Engineer: The target is the endoribonuclease toxin ChpB: MKRPKLNRADIVRLNLSPTAGREQQGDFRPALILTPAAYNASGLAVIAPITQGGDFARYAGFAVPLSGTGTETQGVVLCNQIRTVDLEARGAKRIEAVPEVVIDDVLARVQALFE

The starting minibinder is: GETSKEKLEKLYKKVKRLKKKGKITKKEKKEIIKELGEISKNMVKELGKESVPILFVLAIARELNQ

Computed backbone of the complex, before any changes:
Amino acid sequence: MKRPKLNRADIVRLNLSPTAGREQQGDFRPALILTPAAYNASGLAVIAPITQGGDFARYAGFAVPLSGTGTETQGVVLCNQIRTVDLEARGAKRIEAVPEVVIDDVLARVQALFE
Amino acid sequence: GETSKEKLEKLYKKVKRLKKKGKITKKEKKEIIKELGEISKNMVKELGKESVPILFVLAIARELNQ
């Protein structure tokens, strides 16, 4: 089986619909991979969704904006909405990697949820 | 046989033992992360859904960084 090597800090686009079935075709959304490649080789990853609209003030402290970081992907990383996903089943495709400062910030905020 | 939950608990105890001995090597960290992934994959199969105890995953990752 041939799987793309997905690493921590990769932005992927994948189907995040939990129950959409076939009528939700094209409901692909960006997400940031938080788990290292050695974990992801299992086919699973922990991801943080990236939202490209809406009022992010309600997520203060757990939303990391991508604006000004140099990524082509726009939006904010929702550090308090992490979840485990099956990368292949959800059709994950790599877009780009975020800079180190971004992934470090995201991981610090995720860790802060458990303090 | 041994369930994935039991394997996850054993892995957590292994990480704590390694930390008590001192610094966990880079090789040991990689092997632990790989094993965590295999346990997670098997847990998803057992449950029939993407339900993994994320707190256990993050607790192990946190111990590996401390």

Analyst: Every structure and change in binding described here is computed, not measured.

Engineer: Do the swaps G37V and E50I together make this a better binder?

Analyst: No, a far worse one is predicted, with no reliable placement on the target. Binder Gly37, in helix 2, only grazes target Tyr39 and Ser42. Glu50, in a binder loop, forms a salt bridge with target Arg90 and a hydrogen bond to the backbone of Asp86. An isoleucine side chain can make neither, though either swap could be responsible. The starting design remains the parent.

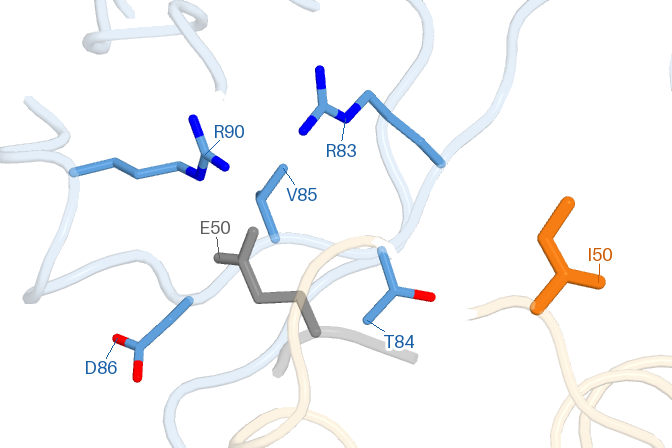
E50I is overlaid on the parent's pose near target Val85, Asp86 and Arg90, with the old side chain gray, the new one orange and target residues blue. These views use one predicted model apiece and draw its polar contacts as dashes; some don't hold up in repeat predictions, and the text doesn't count them.

Engineer: Would E50K with L58A leave binding unaffected?

Analyst: No, predicted binding drops sharply, and no clear pose emerges. Lysine would bring a positive charge toward target Arg90, while alanine shortens the helix 3 side chain that rests on target Phe114. Both plausibly hurt.

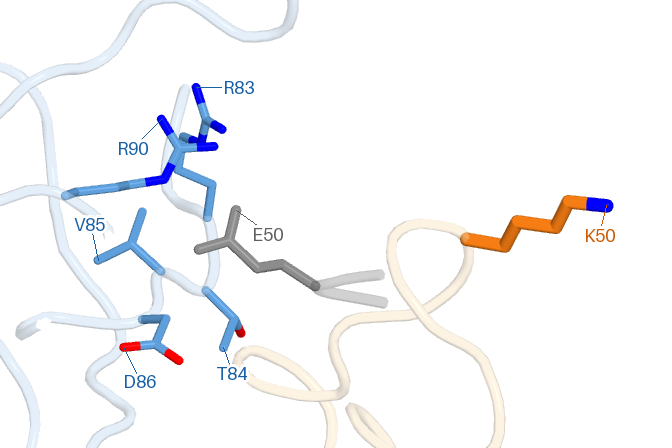
E50K is overlaid on the parent's pose near target Arg83, Asp86 and Arg90.

Engineer: Give me a call on L36F: keep, cut, or indifferent?

Analyst: Cut; modelled binding worsens greatly. Leu36, in the binder's helix 2, lies against target Tyr39, and with phenylalanine the binding mode becomes uncertain. The ring may be too bulky for that spot.

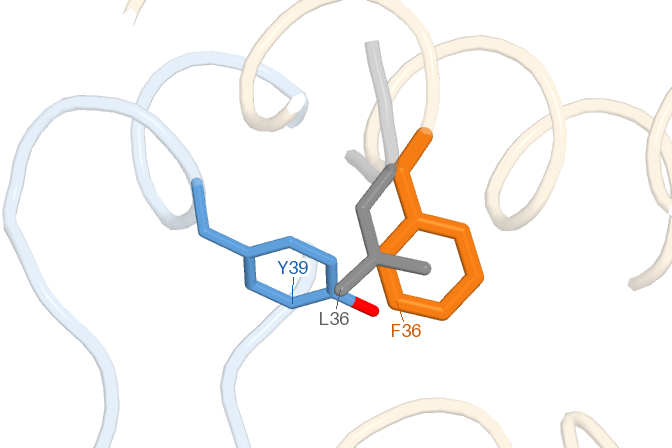
L36F is shown beside target Tyr39.

Engineer: What is the expected outcome of E50R with I54E?

Analyst: Probably much weaker binding, with no dependable pose. Arginine would face the like charge of target Arg90, and glutamate puts a charge where Ile54, in the binder's helix 3, nestles against target Ile82 and Arg83. The two effects can't be separated.

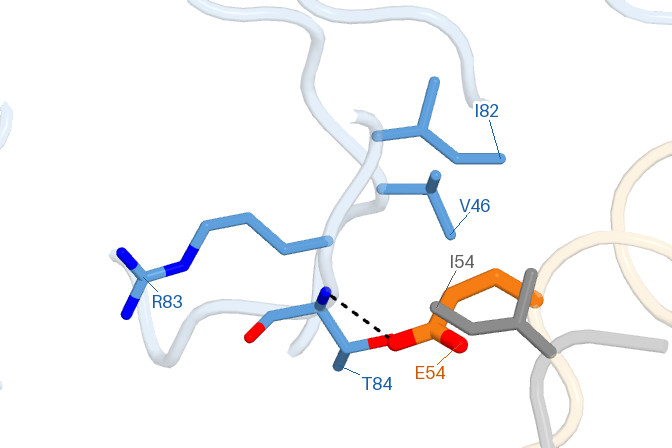
I54E is shown with target Val46, Ile82, Arg83 and Thr84.

Engineer: Does the L58F candidate outperform the parent?

Analyst: Yes, it is predicted to bind better, and it becomes the parent. Binder Leu58 contacts target Phe114, whereas phenylalanine also reaches Val46 and Val110, so it seems to fill this hydrophobic patch more fully. Elsewhere, the backbone of binder Gly37 gains a hydrogen bond to target Ser42, and binder Glu50 gains a salt bridge with target Arg83.

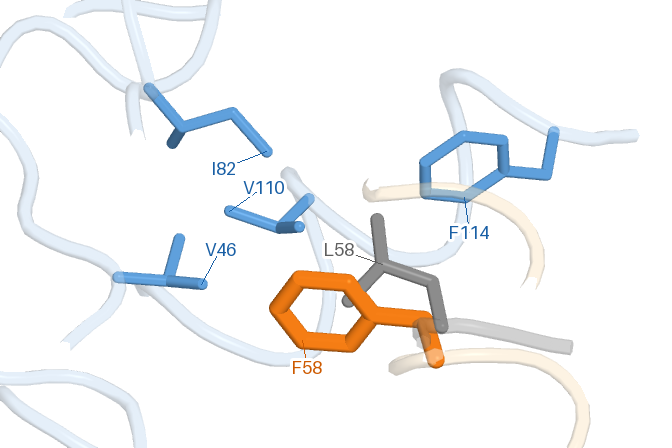
L58F is shown among target Val46, Ile82, Val110 and Phe114.

Engineer: Would L55S bind more weakly than this parent, or more strongly?

Analyst: More strongly, by prediction, so the swap carries forward. Leucine and serine at this helix 3 position both sit against target Phe114, and the contacts don't explain the gain.

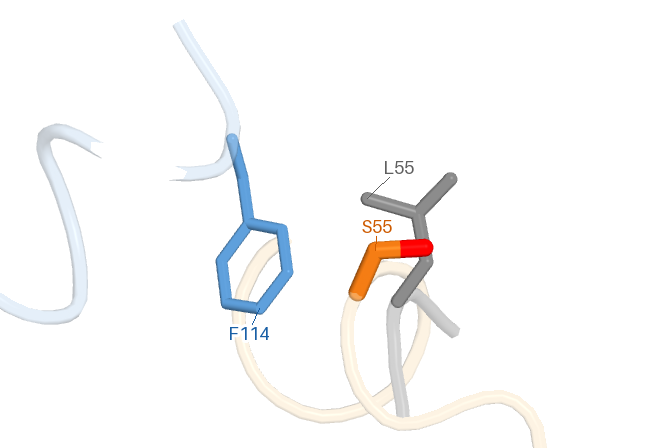
L55S is shown beside target Phe114.

Engineer: Does K30Q improve the binder?

Analyst: No, predicted binding is about the same, and the parent keeps Lys30. Either side chain, projecting from helix 2, only brushes target Ala38, which may be why removing the charge matters little.

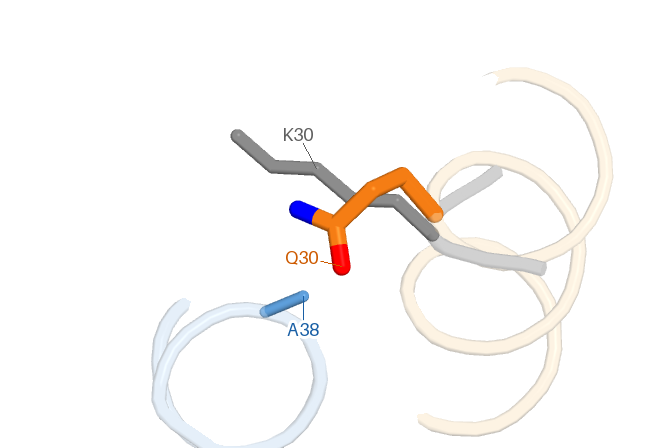
K30Q is shown near target Ala38.

Engineer: Is it true that S40F leaves binding unchanged?

Analyst: No, computed binding falls steeply. Ser40, in the binder's helix 2, fits against target Tyr39 and hydrogen-bonds to it. Phenylalanine removes the hydroxyl and adds considerable bulk, and either change could explain why this candidate has no settled pose.

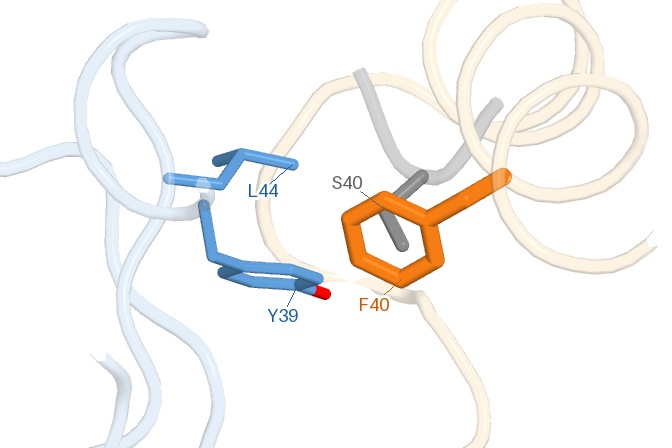
S40F is shown with target Tyr39 and Leu44.

Engineer: What's your call on S55F: keep, cut, or indifferent?

Analyst: Cut; predicted binding is far worse. Phenylalanine touches target Phe114 just as serine does, so no lost contact accounts for it. Since serine beats both leucine and phenylalanine, I infer that binder position 55 prefers something small or polar, despite its aromatic neighbour.

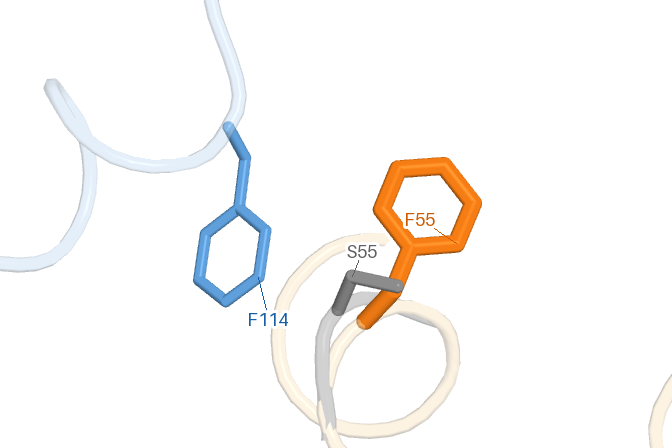
S55F is shown beside target Phe114.

Engineer: What should I expect from L36V with V52I?

Analyst: Greatly diminished binding is expected, and the binder can't be placed with confidence. Valine shortens the reach of binder position 36 toward target Tyr39. Isoleucine enlarges binder Val52, a loop residue that only skims target Tyr39, Leu44 and Thr84 in the parent. Both swaps keep hydrophobic character, suggesting that shape matters at one or both sites.

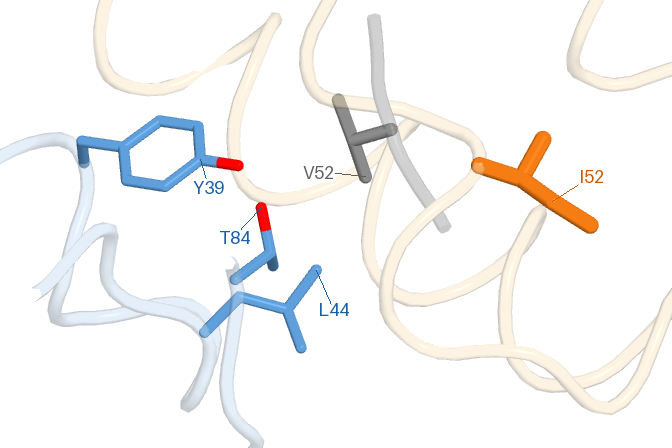
V52I is shown with target Tyr39, Leu44 and Thr84.

Engineer: Is it correct to say that V44L with R62L outperforms the parent?

Analyst: No, it is predicted to underperform badly, with no convincing pose. Binder Val44, in helix 2, meets the target's Leu44, and a longer side chain might crowd it. Binder Arg62, in helix 3, lies along target Gln111 and forms a salt bridge with Glu115, which leucine cannot do. Neither swap can be singled out.

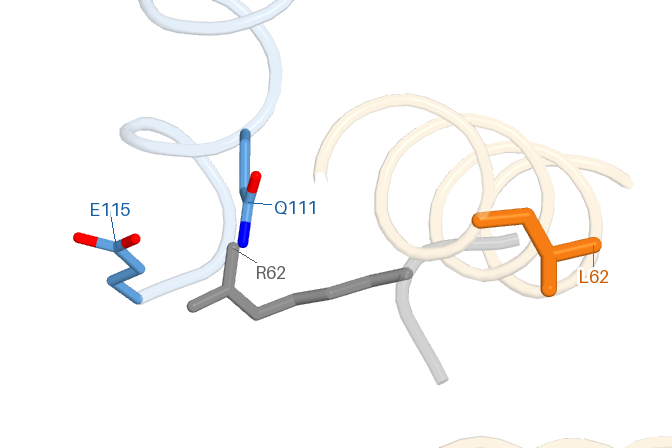
R62L is shown with target Gln111 and Glu115.

Engineer: Would G37N with E50I bind more weakly or more strongly?

Analyst: Much more weakly, according to the prediction, and its placement is unresolved. The parent's Gly37 backbone hydrogen-bonds to target Ser42, a close approach that may leave little room for asparagine. Isoleucine again forfeits the polar links from binder Glu50 to target Asp86 and Arg90, so the loss can't be pinned on replacing glycine.

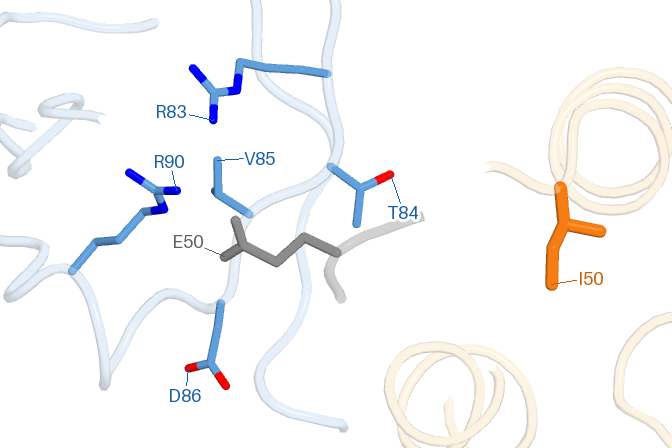
E50I is overlaid on the parent's pose near target Val85, Asp86 and Arg90.

Engineer: Does K49H make a better binder?

Analyst: No, a far worse one is predicted. Neither lysine nor histidine at this binder loop position keeps a lasting contact with the target, but binder Ile54 loses its packing against target Val46. The effect may be indirect, perhaps through how the loop positions helix 3.

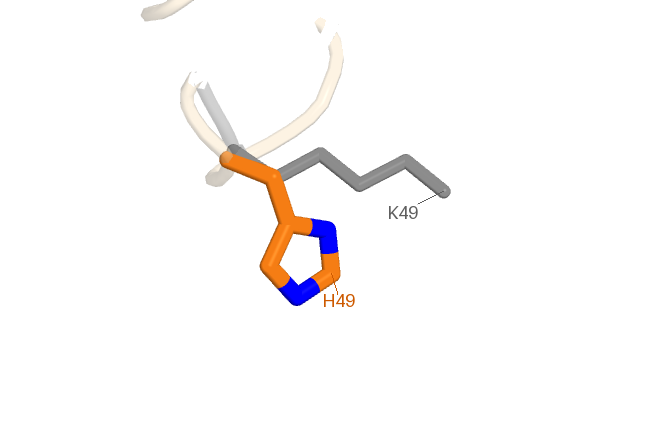
K49H is shown with no target residue close enough to draw.

Engineer: Would binding be unaffected by G37Y with F58R?

Analyst: No, modelled binding drops heavily, leaving no trustworthy pose. Tyrosine adds a large ring where the binder's backbone approaches target Ser42. Arginine would carry a charge into the hydrophobic patch of target Val46, Val110 and Phe114. Either could be enough.

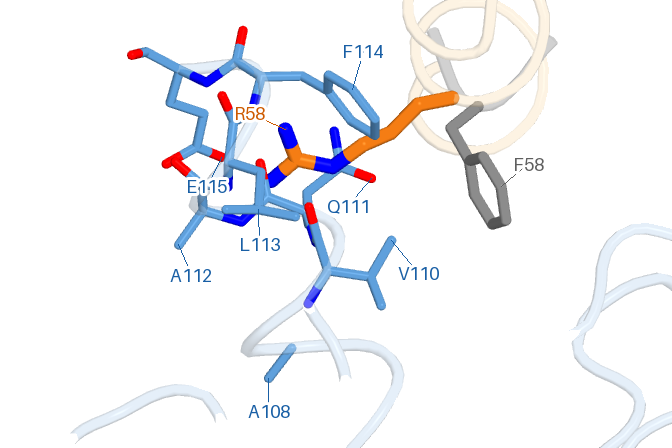
F58R is overlaid on the parent's pose near target Val110, Gln111 and Phe114.

Engineer: And F58Y: keep, cut, or indifferent?

Analyst: Cut; predicted binding is much poorer, and the pose is uncertain. Tyrosine adds only a hydroxyl to the binder ring that sits against target Val46, Val110 and Phe114. That patch probably lacks either the room or a hydrogen-bond partner for it.

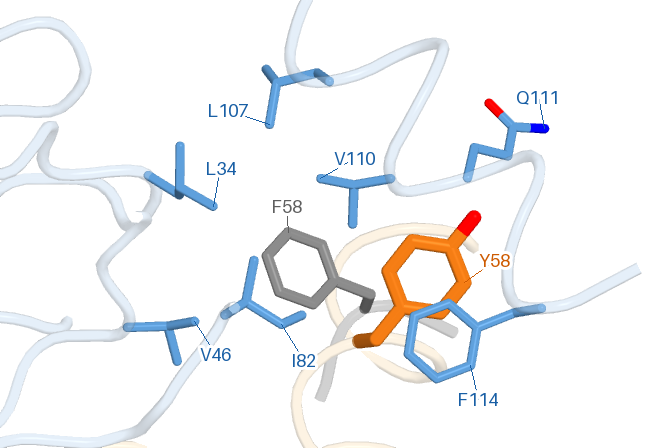
F58Y is shown among target Leu34, Val46, Val110 and Phe114.

Engineer: What is the expected outcome of S40V?

Analyst: A large loss of binding is expected, with no well-defined complex. Valine is much smaller than phenylalanine, yet it too fares poorly in place of binder Ser40. Both lack the hydroxyl that bonds to target Tyr39, which suggests the bond matters, although even valine's extra bulk might be too much.

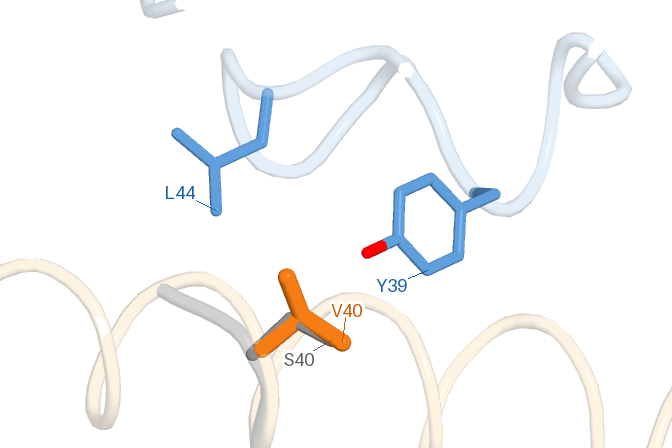
S40V is overlaid on the parent's pose beside target Tyr39 and Leu44.

Engineer: Is it fair to say that E50H outperforms the parent?

Analyst: No, its computed binding falls far short, and it finds no reliable pose. Binder Glu50 leans on target Val85, hydrogen-bonds to the Asp86 backbone and pairs with Arg90. Histidine is mostly neutral and can't reproduce that salt bridge. Because this swap comes alone, it is the clearest sign that the glutamate itself matters.

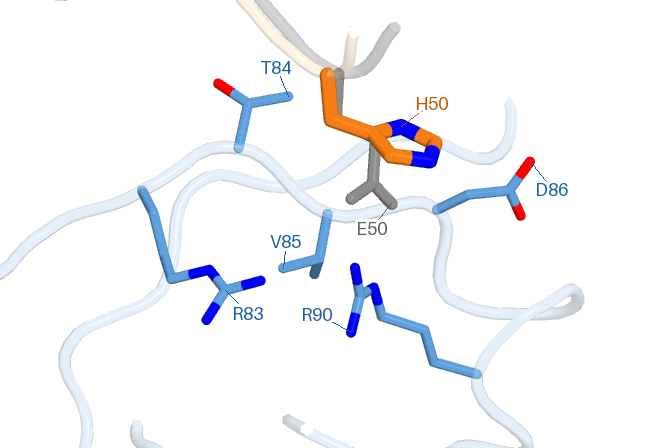
E50H is shown with target Arg83, Val85, Asp86 and Arg90.

Engineer: Would K30E with I33Y bind more weakly than the parent, or more strongly?

Analyst: More strongly, the prediction says, and both swaps carry forward. In the binder's helix 2, Ile33 contacts target Ala38 and Tyr39, and tyrosine extends that to Pro36. Binder Glu30, like the lysine before it, hardly reaches target Ala38. A backbone hydrogen bond appears between binder Phe58 and target Gln111, while the one between binder Gly37 and target Ser42 disappears. Broader packing by the ring is a plausible cause, but a contribution from the charge reversal can't be excluded.

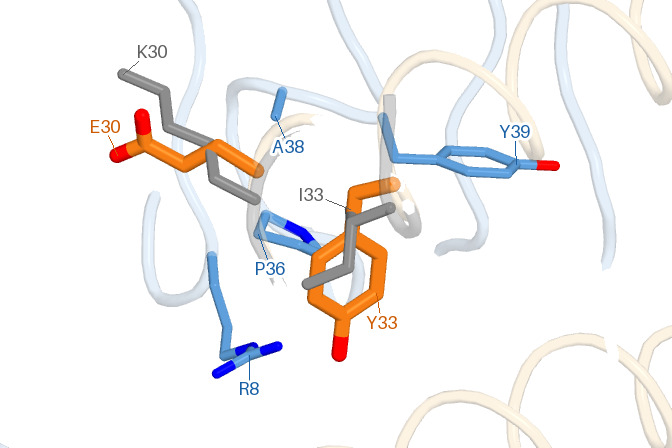
I33Y and K30E are shown with target Arg8, Pro36, Ala38 and Tyr39.

Engineer: Which design ranks best overall?

Analyst: The one carrying K30E, I33Y, L55S and L58F. It is predicted to bind far better than the start, with a confidently modelled interface. Its sequence is: GETSKEKLEKLYKKVKRLKKKGKITKKEKEEIYKELGEISKNMVKELGKESVPISFVFAIARELNQ

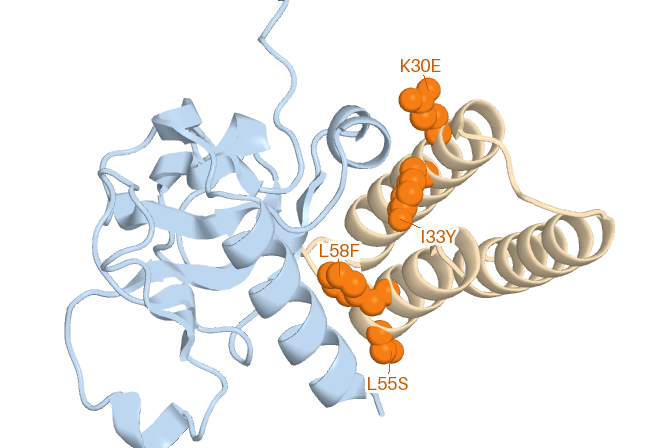
The final complex is shown with the target pale blue, the binder pale orange and the side chains that differ from the start as orange spheres.

Engineer: So what does this target want from a binder?

Analyst: The predictions favor a close fit in three areas. Around target Tyr39, they favor binder Leu36 for packing and Ser40 for a hydrogen bond, with Val57 alongside. Binder Tyr33 extends this surface to target Pro36, though its benefit is seen only together with Glu30.

At the hydrophobic patch of target Leu34, Val46, Val110 and Phe114, they favor a nonpolar aromatic ring, binder Phe58. Next to it, binder Ile54 covers target Val46 and Ile82, and a small serine does best at binder position 55.

Near target Arg83 and Arg90, they favor a negative charge, binder Glu50, which pairs with both arginines and bonds to the backbone of target Asp86.

On the binder, they argue against replacing Glu50 or Ser40, and against phenylalanine at 36 or 55, tyrosine at 58 and histidine at 49. Keeping Gly37, Val44, Val52, Ile54 and Arg62 is the cautious choice, though the evidence there comes only from paired swaps.